# Nanobody variants against Pseudomonas ThiS

The nanobody covers a surface of the Pseudomonas thiamine biosynthesis protein ThiS where a short helix, bearing an arginine and a glutamine, adjoins a largely hydrophobic patch of strands and loops.

Target sequence: MAVVHFPRQFMLYTDQHKTHEAEGLCVNDVLGNLTARFPALIGPVFSEDLHPLPFVGLFVNGMPVMSAQDRGRPLDSNAQLILINAVAGG

Starting nanobody: EVQLVESGGGVVQPGGSLRLSCAASGFSISSAALYWYRQAAGIERELIASIIIGGYAYYVDSVKGRFTISRDNSENTMYLQMNSLRAEDTGLYYCTAEEQEARGGYYREVSKYWGQGTLVTVSS

Co-folded model of the target and the binder:
């Protein structure tokens, strides 16, 4: 079970909570289960293949998730997935 | 001292329009993500619109296409233009500001401020 933390503006696409528990053995599993629960996240937050949009960073336990290999890496039972806004122009 | 002051609320018929203002003092909105919340009687506040530092605006489905959030950094003021108002839009509207700093290529929250709210009533 992982805990996913969104920037405040993305509460709009969920049930008005910033923090969500989701099951998954890796980042892709967690995001797949979360977007199945909240389909409105596809488009404004994630692409259809579950990549965060360019101005959204994704971190797992403080480490950036940059590649498809990172997204397939096994997660601990209390993994913290953090989405955070990137600085504009980068 | 930091303040957010909402104005522009009032009574309007269904299908009407209102423009809410949120005037900030004590900090610059150019360094903040800005939000509008709505609270109907007997329920918890809900986030309905946001505009982040980069200028992207986000809306809950129930207001998308009818409401427009905007900011005027030179006037240190944010707005919510509300068109095609419905009875279910009735409630107390709050603005909030989430002051942020850039660190390591990403924004992080420094402070969060709330306004006192402005009442919108949509009734025939």
């Amino acid at each position: 079970m992982a805990v996913v933390h969104f920037p405040r503006q993305f509460m709009l696409y969920t049930d008005q909570h910033k923090t969500h528990e989701a099951e998954g053995l890796c980042v892709n599993d967690v995001l797949g289960n979360l977007t199945a629960r909240f389909p409105a996240l596809i488009g404004p937050v994630f692409s259809e293949d579950l990549h965060p949009l360019p101005f959204v960073g994704l971190f797992v336990n403080g480490m950036p998730v940059m590649s498809a290999q990172d997204r397939g890496r096994p997660l601990d039972s209390n993994a913290q997935l953090i989405l955070i806004n990137a600085v504009a122009g980068g | 001292e930091v303040q957010l002051v909402e104005s522009g609320g009032g009574v309007v018929q269904p299908g009407g329009s209102l423009r809410l203002s949120c005037a900030a003092s004590g900090f610059s909105i150019s360094s903040a993500a800005l939000y509008w919340y709505r609270q109907a009687a007997g329920i918890e506040r809900e986030l309905i619109a946001s505009i982040i530092i980069g200028g992207y605006a986000y809306y809950v489905d129930s207001v998308k296409g009818r409401f427009t959030i905007s900011r005027d950094n030179s006037e240190n003021t944010m707005y919510l233009q509300m068109n095609s108002l419905r009875a279910e839009d009735t409630g107390l509207y709050y603005c909030t500001a989430e002051e942020q700093e850039a660190r390591g290529g990403y924004y992080r929250e420094v402070s969060k401020y709330w306004g006192q709210g402005t009442l919108v009533t949509v009734s025939s």

Numbering runs sequentially along each chain and follows no antibody scheme. Initially, the target helix around Arg8 and Gln9 meets the binder's framework and all three of its binding loops (CDRs). CDR2 also reaches target Phe55, while CDR3 runs alongside target Ile84 to Val87.

All structures and outcomes here are computed, and none has been confirmed by experiment. Each candidate carries binder mutations made on the reference, the best design so far, beginning with the starting nanobody.

1. With tyrosine 106 to histidine and lysine 112 to valine, the candidate is predicted to bind worse. In the reference CDR3, Tyr106 rests against target Gly57, Phe59, Ile84 and Ala86, and Lys112 lies beside target Arg8. The candidate cannot be placed reliably, and the effects of its mutations cannot be separated.

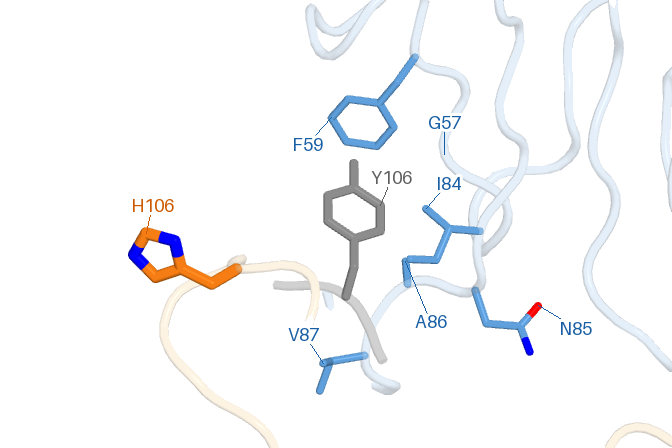
Tyrosine 106 to histidine, overlaid on the reference pose near target Phe59 and Ile84, with the old side chain gray, the new one orange and target residues blue. Only one of the repeated predictions is pictured each time, with dashes for its possible hydrogen bonds; the text follows the consensus of the predictions, so the two can differ.

2. Glycine 54 to glutamate with tyrosine 106 to isoleucine also weakens predicted binding. Binder Gly54, in CDR2, has no stable contact to lose, whereas isoleucine at 106 removes an aromatic ring from the hydrophobic patch. Either that loss or the added charge may matter, but the new pose is uncertain.

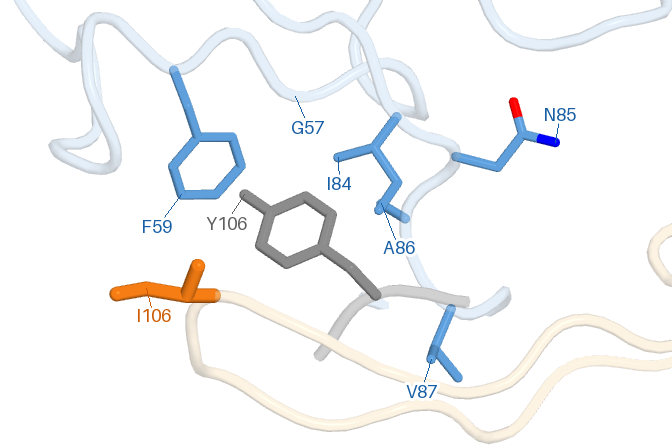
Tyrosine 106 to isoleucine, overlaid on the reference pose near target Phe59, Ile84 and Ala86.

3. Pairing isoleucine 52 to threonine with tyrosine 58 to methionine gives a candidate expected to bind worse. Both original CDR2 residues touch target Gln9, and the tyrosine also meets target Phe10, Tyr13 and Pro44. No dependable structure shows what their replacements do.

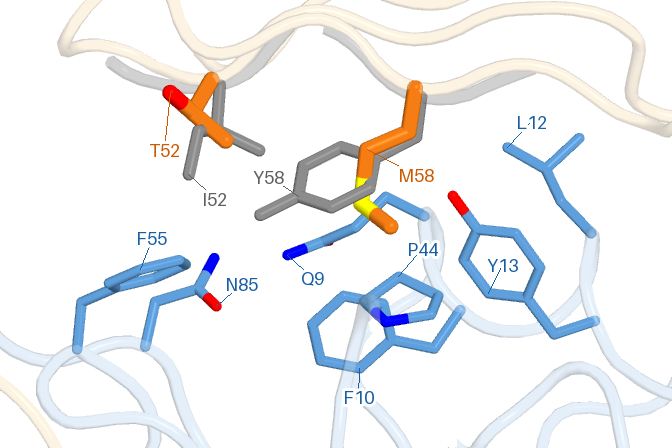
Isoleucine 52 to threonine and tyrosine 58 to methionine, overlaid on the reference pose near target Gln9, Phe10 and Tyr13.

4. Tyrosine 56 to leucine plus tyrosine 106 to tryptophan is predicted to bind worse. Binder Tyr56, in CDR2, originally leans on target Phe55. Tryptophan may be too bulky for the patch around target Phe59, although the unresolved pose and the accompanying mutation leave this open.

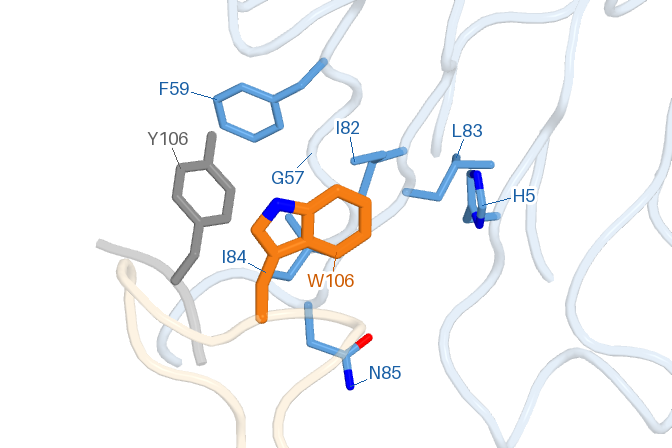
Tyrosine 106 to tryptophan, overlaid on the reference pose near target Gly57, Phe59 and Ile84.

5. With glycine 54 to leucine and tyrosine 58 to methionine, the candidate is predicted to bind better and becomes the reference. Binder Leu54 gains contact with target Ala88. Binder Met58 stays against target Gln9, Phe10 and Tyr13 while exchanging Pro44 for Phe55, which binder Ile52 now also reaches. Broader hydrophobic contact plausibly helps, but candidate 3 also contains Met58, so the gain can be assigned only to the pair.

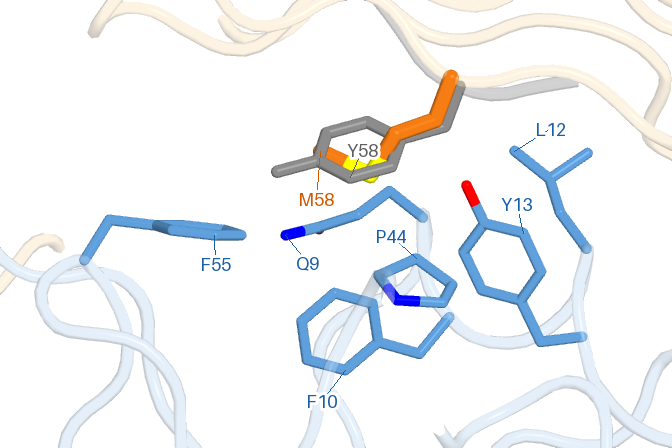
Tyrosine 58 to methionine among target Gln9, Phe10, Tyr13, Pro44 and Phe55.

6. Leucine 54 to glutamate with tyrosine 106 to isoleucine makes predicted binding far worse. The mutations replace the side chains that meet target Ala88 and the Phe59 patch, and no reliable pose emerges. As in candidate 2, this pair may suit the nonpolar surface poorly.

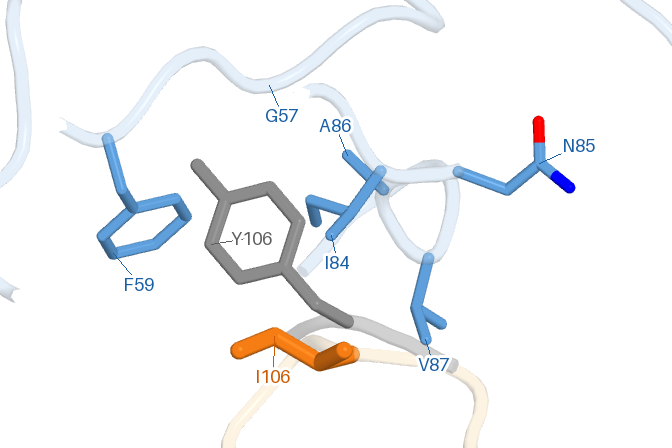
Tyrosine 106 to isoleucine beside target Phe59, Ile84 and Ala86.

7. Tyrosine 107 to valine alone is predicted to bind far worse. In the reference, this CDR3 tyrosine lies along target Asn85, Ala86 and Val87 and forms a backbone-to-backbone hydrogen bond with Asn85. Valine retains the same backbone groups, yet the complex becomes uncertain, suggesting that the ring helps hold the pairing in place.

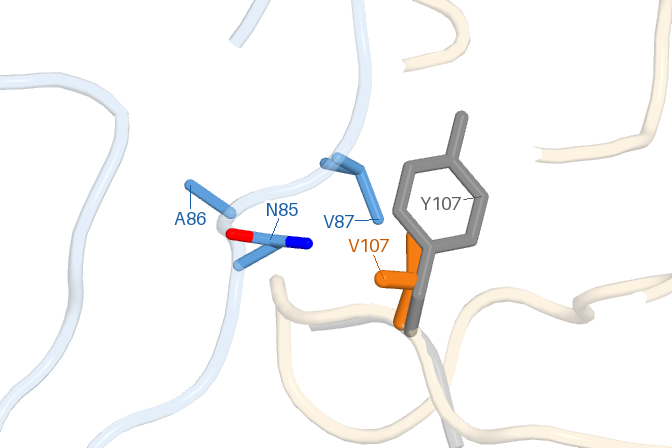
Tyrosine 107 to valine beside target Asn85, Ala86 and Val87.

8. Combining tyrosine 35 to arginine with methionine 58 to isoleucine sharply lowers expected binding. Binder Tyr35, in CDR1, sits against target Arg8 and Gln9, while binder Met58 spans the helix and target Phe55. Arginine could repel target Arg8, and branched isoleucine could fit less well, but there is no trustworthy pose to check either idea.

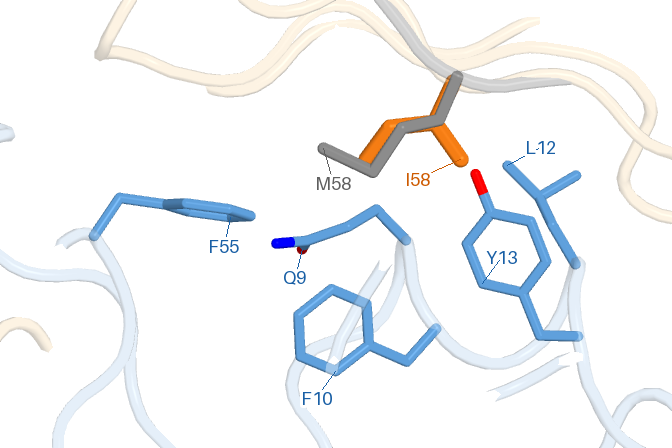
Methionine 58 to isoleucine, overlaid on the reference pose near target Phe10, Tyr13 and Phe55.

9. Mutating glutamate 98 to isoleucine yields a candidate predicted to bind far worse. The CDR3 glutamate forms a salt bridge with target Arg8, which a nonpolar side chain cannot do. Losing that charge pairing is the likely cause, although the new contacts are undetermined.

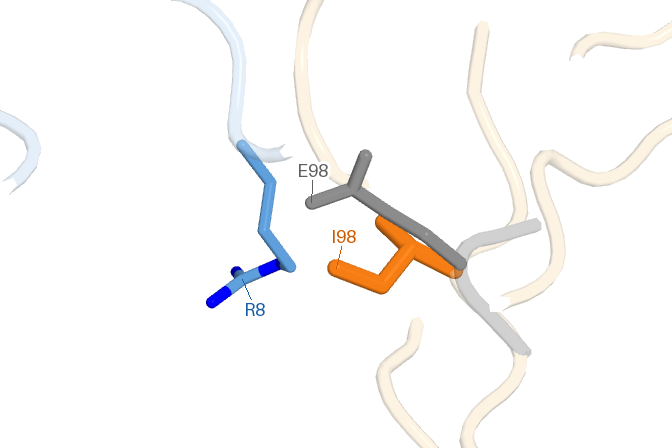
Glutamate 98 to isoleucine, overlaid on the reference pose near target Arg8.

10. For tyrosine 59 to phenylalanine with glycine 105 to isoleucine, the prediction is much worse binding. Binder Tyr59, in CDR2, only grazes target Leu12 and Tyr13, whereas binder Gly105, in CDR3, hydrogen-bonds to the backbone of target Val87. A bulky residue at 105 may distort that pairing, though the mutation is not tested alone and the pose is unsettled.

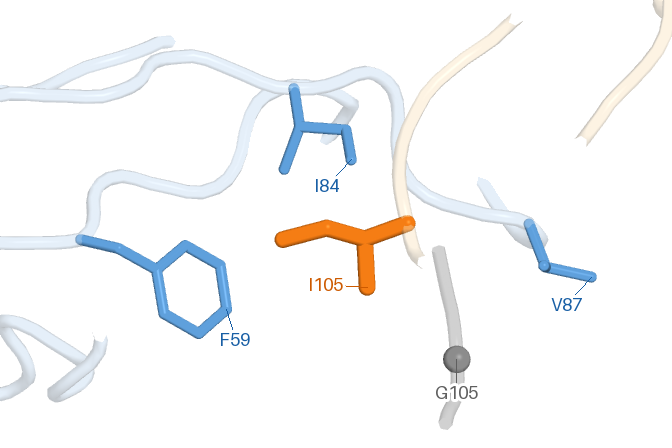
Glycine 105 to isoleucine, overlaid on the reference pose near target Phe59, Ile84 and Val87.

11. Tyrosine 59 to leucine with arginine 108 to isoleucine is predicted to bind worse. Binder Leu59 still brushes target Leu12 but loses Tyr13, and Ile108 in CDR3 makes fuller contact with target Ile84 than arginine does. Target Arg8 gains a hydrogen bond from binder Tyr37 and closer contact with binder Glu98. These mostly added contacts do not explain the decline.

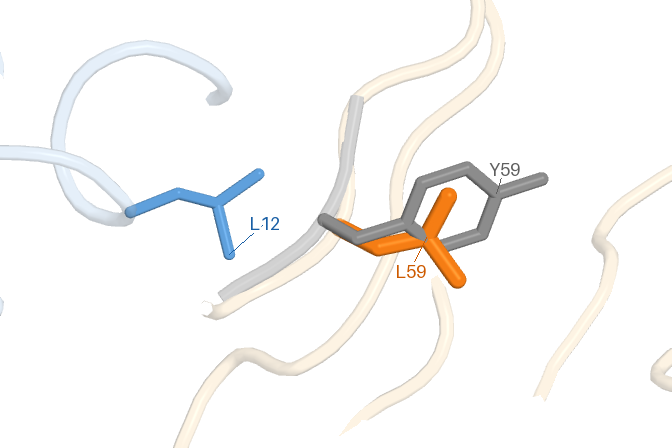
Tyrosine 59 to leucine beside target Leu12.

12. With tyrosine 107 to methionine, modelled binding is far worse. The tyrosine's contacts along target Asn85 to Val87 give way to an ill-defined complex. Flexible methionine fares poorly here, as does the valine of candidate 7, so hydrophobicity alone seems insufficient.

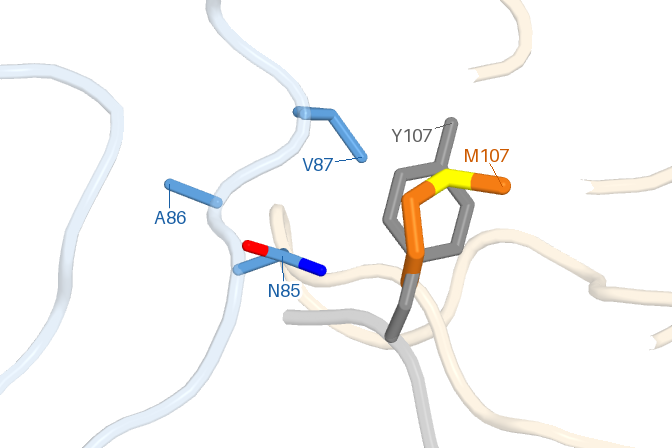
Tyrosine 107 to methionine beside target Asn85, Ala86 and Val87.

13. Lysine 112 to aspartate is predicted to bind better and is carried forward in the new reference. The lysine holds a positive charge close to target Arg8, whereas aspartate forms a salt bridge with it. Turning repulsion into attraction probably accounts for the gain from this single mutation.

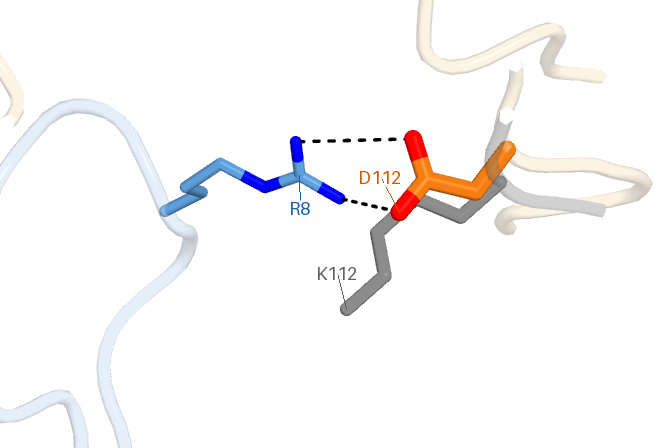
Lysine 112 to aspartate beside target Arg8.

14. Changing tyrosine 35 to glutamine leaves the candidate expected to bind far worse. Binder Gln35 touches and hydrogen-bonds to target Arg8, and binder Glu98 also settles against that arginine, but the tyrosine's contact with target Gln9 disappears. The hydrogen bond apparently cannot replace a broad ring spanning both residues.

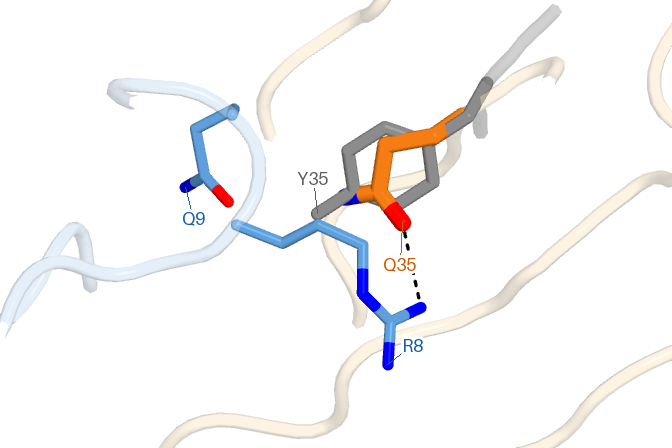
Tyrosine 35 to glutamine beside target Arg8 and Gln9.

15. Alanine 33 to isoleucine with tyrosine 56 to isoleucine improves predicted binding, and both mutations enter the reference. In CDR1, Ile33 lightly touches target Gln9 and Asn85, where alanine makes no consistent contact. Binder Ile56 preserves the contact with target Phe55, and binder Glu98 now nestles against target Arg8. A subtly closer fit may be responsible, but neither mutation is isolated.

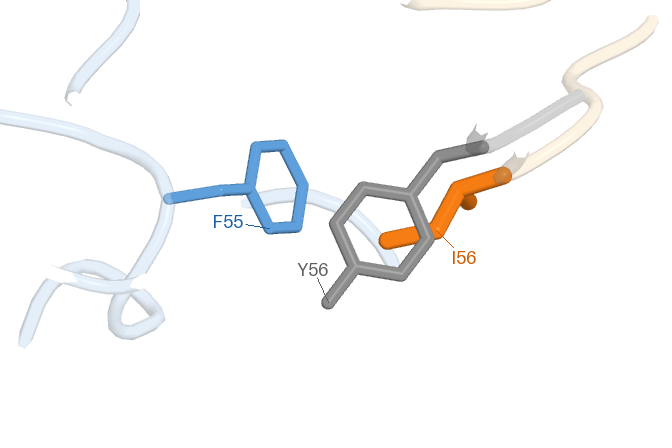
Tyrosine 56 to isoleucine beside target Phe55.

16. With tyrosine 35 to asparagine and tyrosine 107 to serine, the candidate is predicted to bind far worse. Binder Asn35 trades the ring's contacts for a hydrogen bond to target Gln9, while binder Ser107 loses the backbone bond and only skims target Asn85 and Val87. Target Gln9 gains binder Ile33 and Glu98 as partners but loses Ile52. Target Arg8 gains a salt bridge with binder Glu109 but loses a hydrogen bond from binder Thr96. These rearrangements seem unable to offset the removal of both rings.

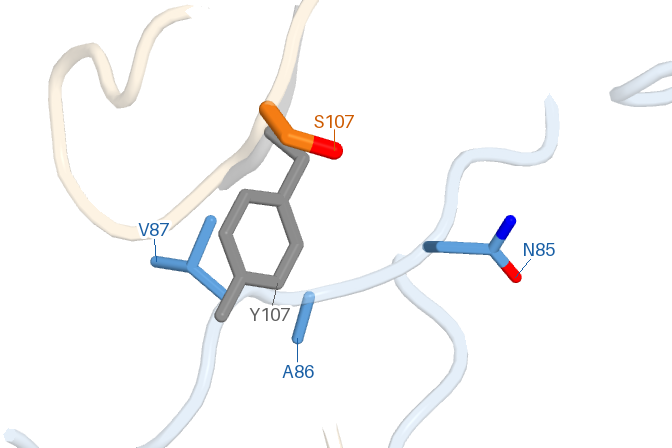
Tyrosine 107 to serine beside target Asn85, Ala86 and Val87.

Candidate 15 is the best design overall and is predicted to bind far better than the start, with a confidently modelled interface. It carries alanine 33 to isoleucine, glycine 54 to leucine, tyrosine 56 to isoleucine, tyrosine 58 to methionine and lysine 112 to aspartate.

Final nanobody: EVQLVESGGGVVQPGGSLRLSCAASGFSISSAILYWYRQAAGIERELIASIIILGIAMYVDSVKGRFTISRDNSENTMYLQMNSLRAEDTGLYYCTAEEQEARGGYYREVSDYWGQGTLVTVSS

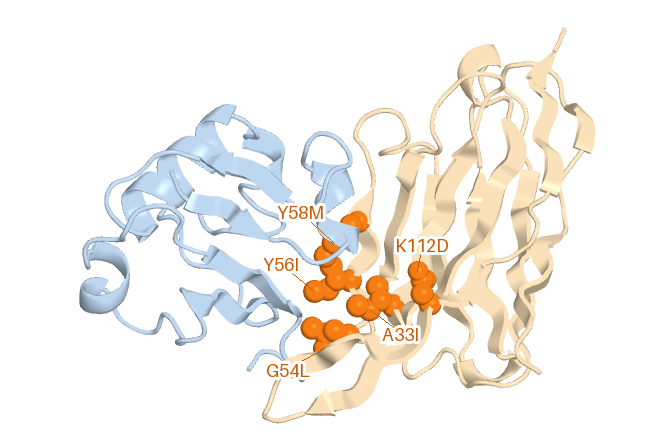
The whole final complex, with the target pale blue, the binder pale orange and side chains that differ from the start as orange spheres.

The predictions favor a binder that meets target Arg8 with acidic side chains at positions 98 and 112 and lays Tyr35 across target Arg8 and Gln9. Along target Asn85 to Val87, they favor backbone pairing through binder Gly105 and Tyr107, with binder Tyr106 covering the patch at target Phe59 and Ile84. In CDR2, the preferred combination is nonpolar, with Ile52, Ile56 and Met58 around target Phe55 and leucine at binder position 54.

Single mutations argue against lysine at binder position 112, loss of the acid at 98, glutamine at 35, and valine or methionine at 107. Replacing binder Gly105 or Tyr106 also appears best avoided, although that advice, like the CDR2 preference, rests on paired mutations.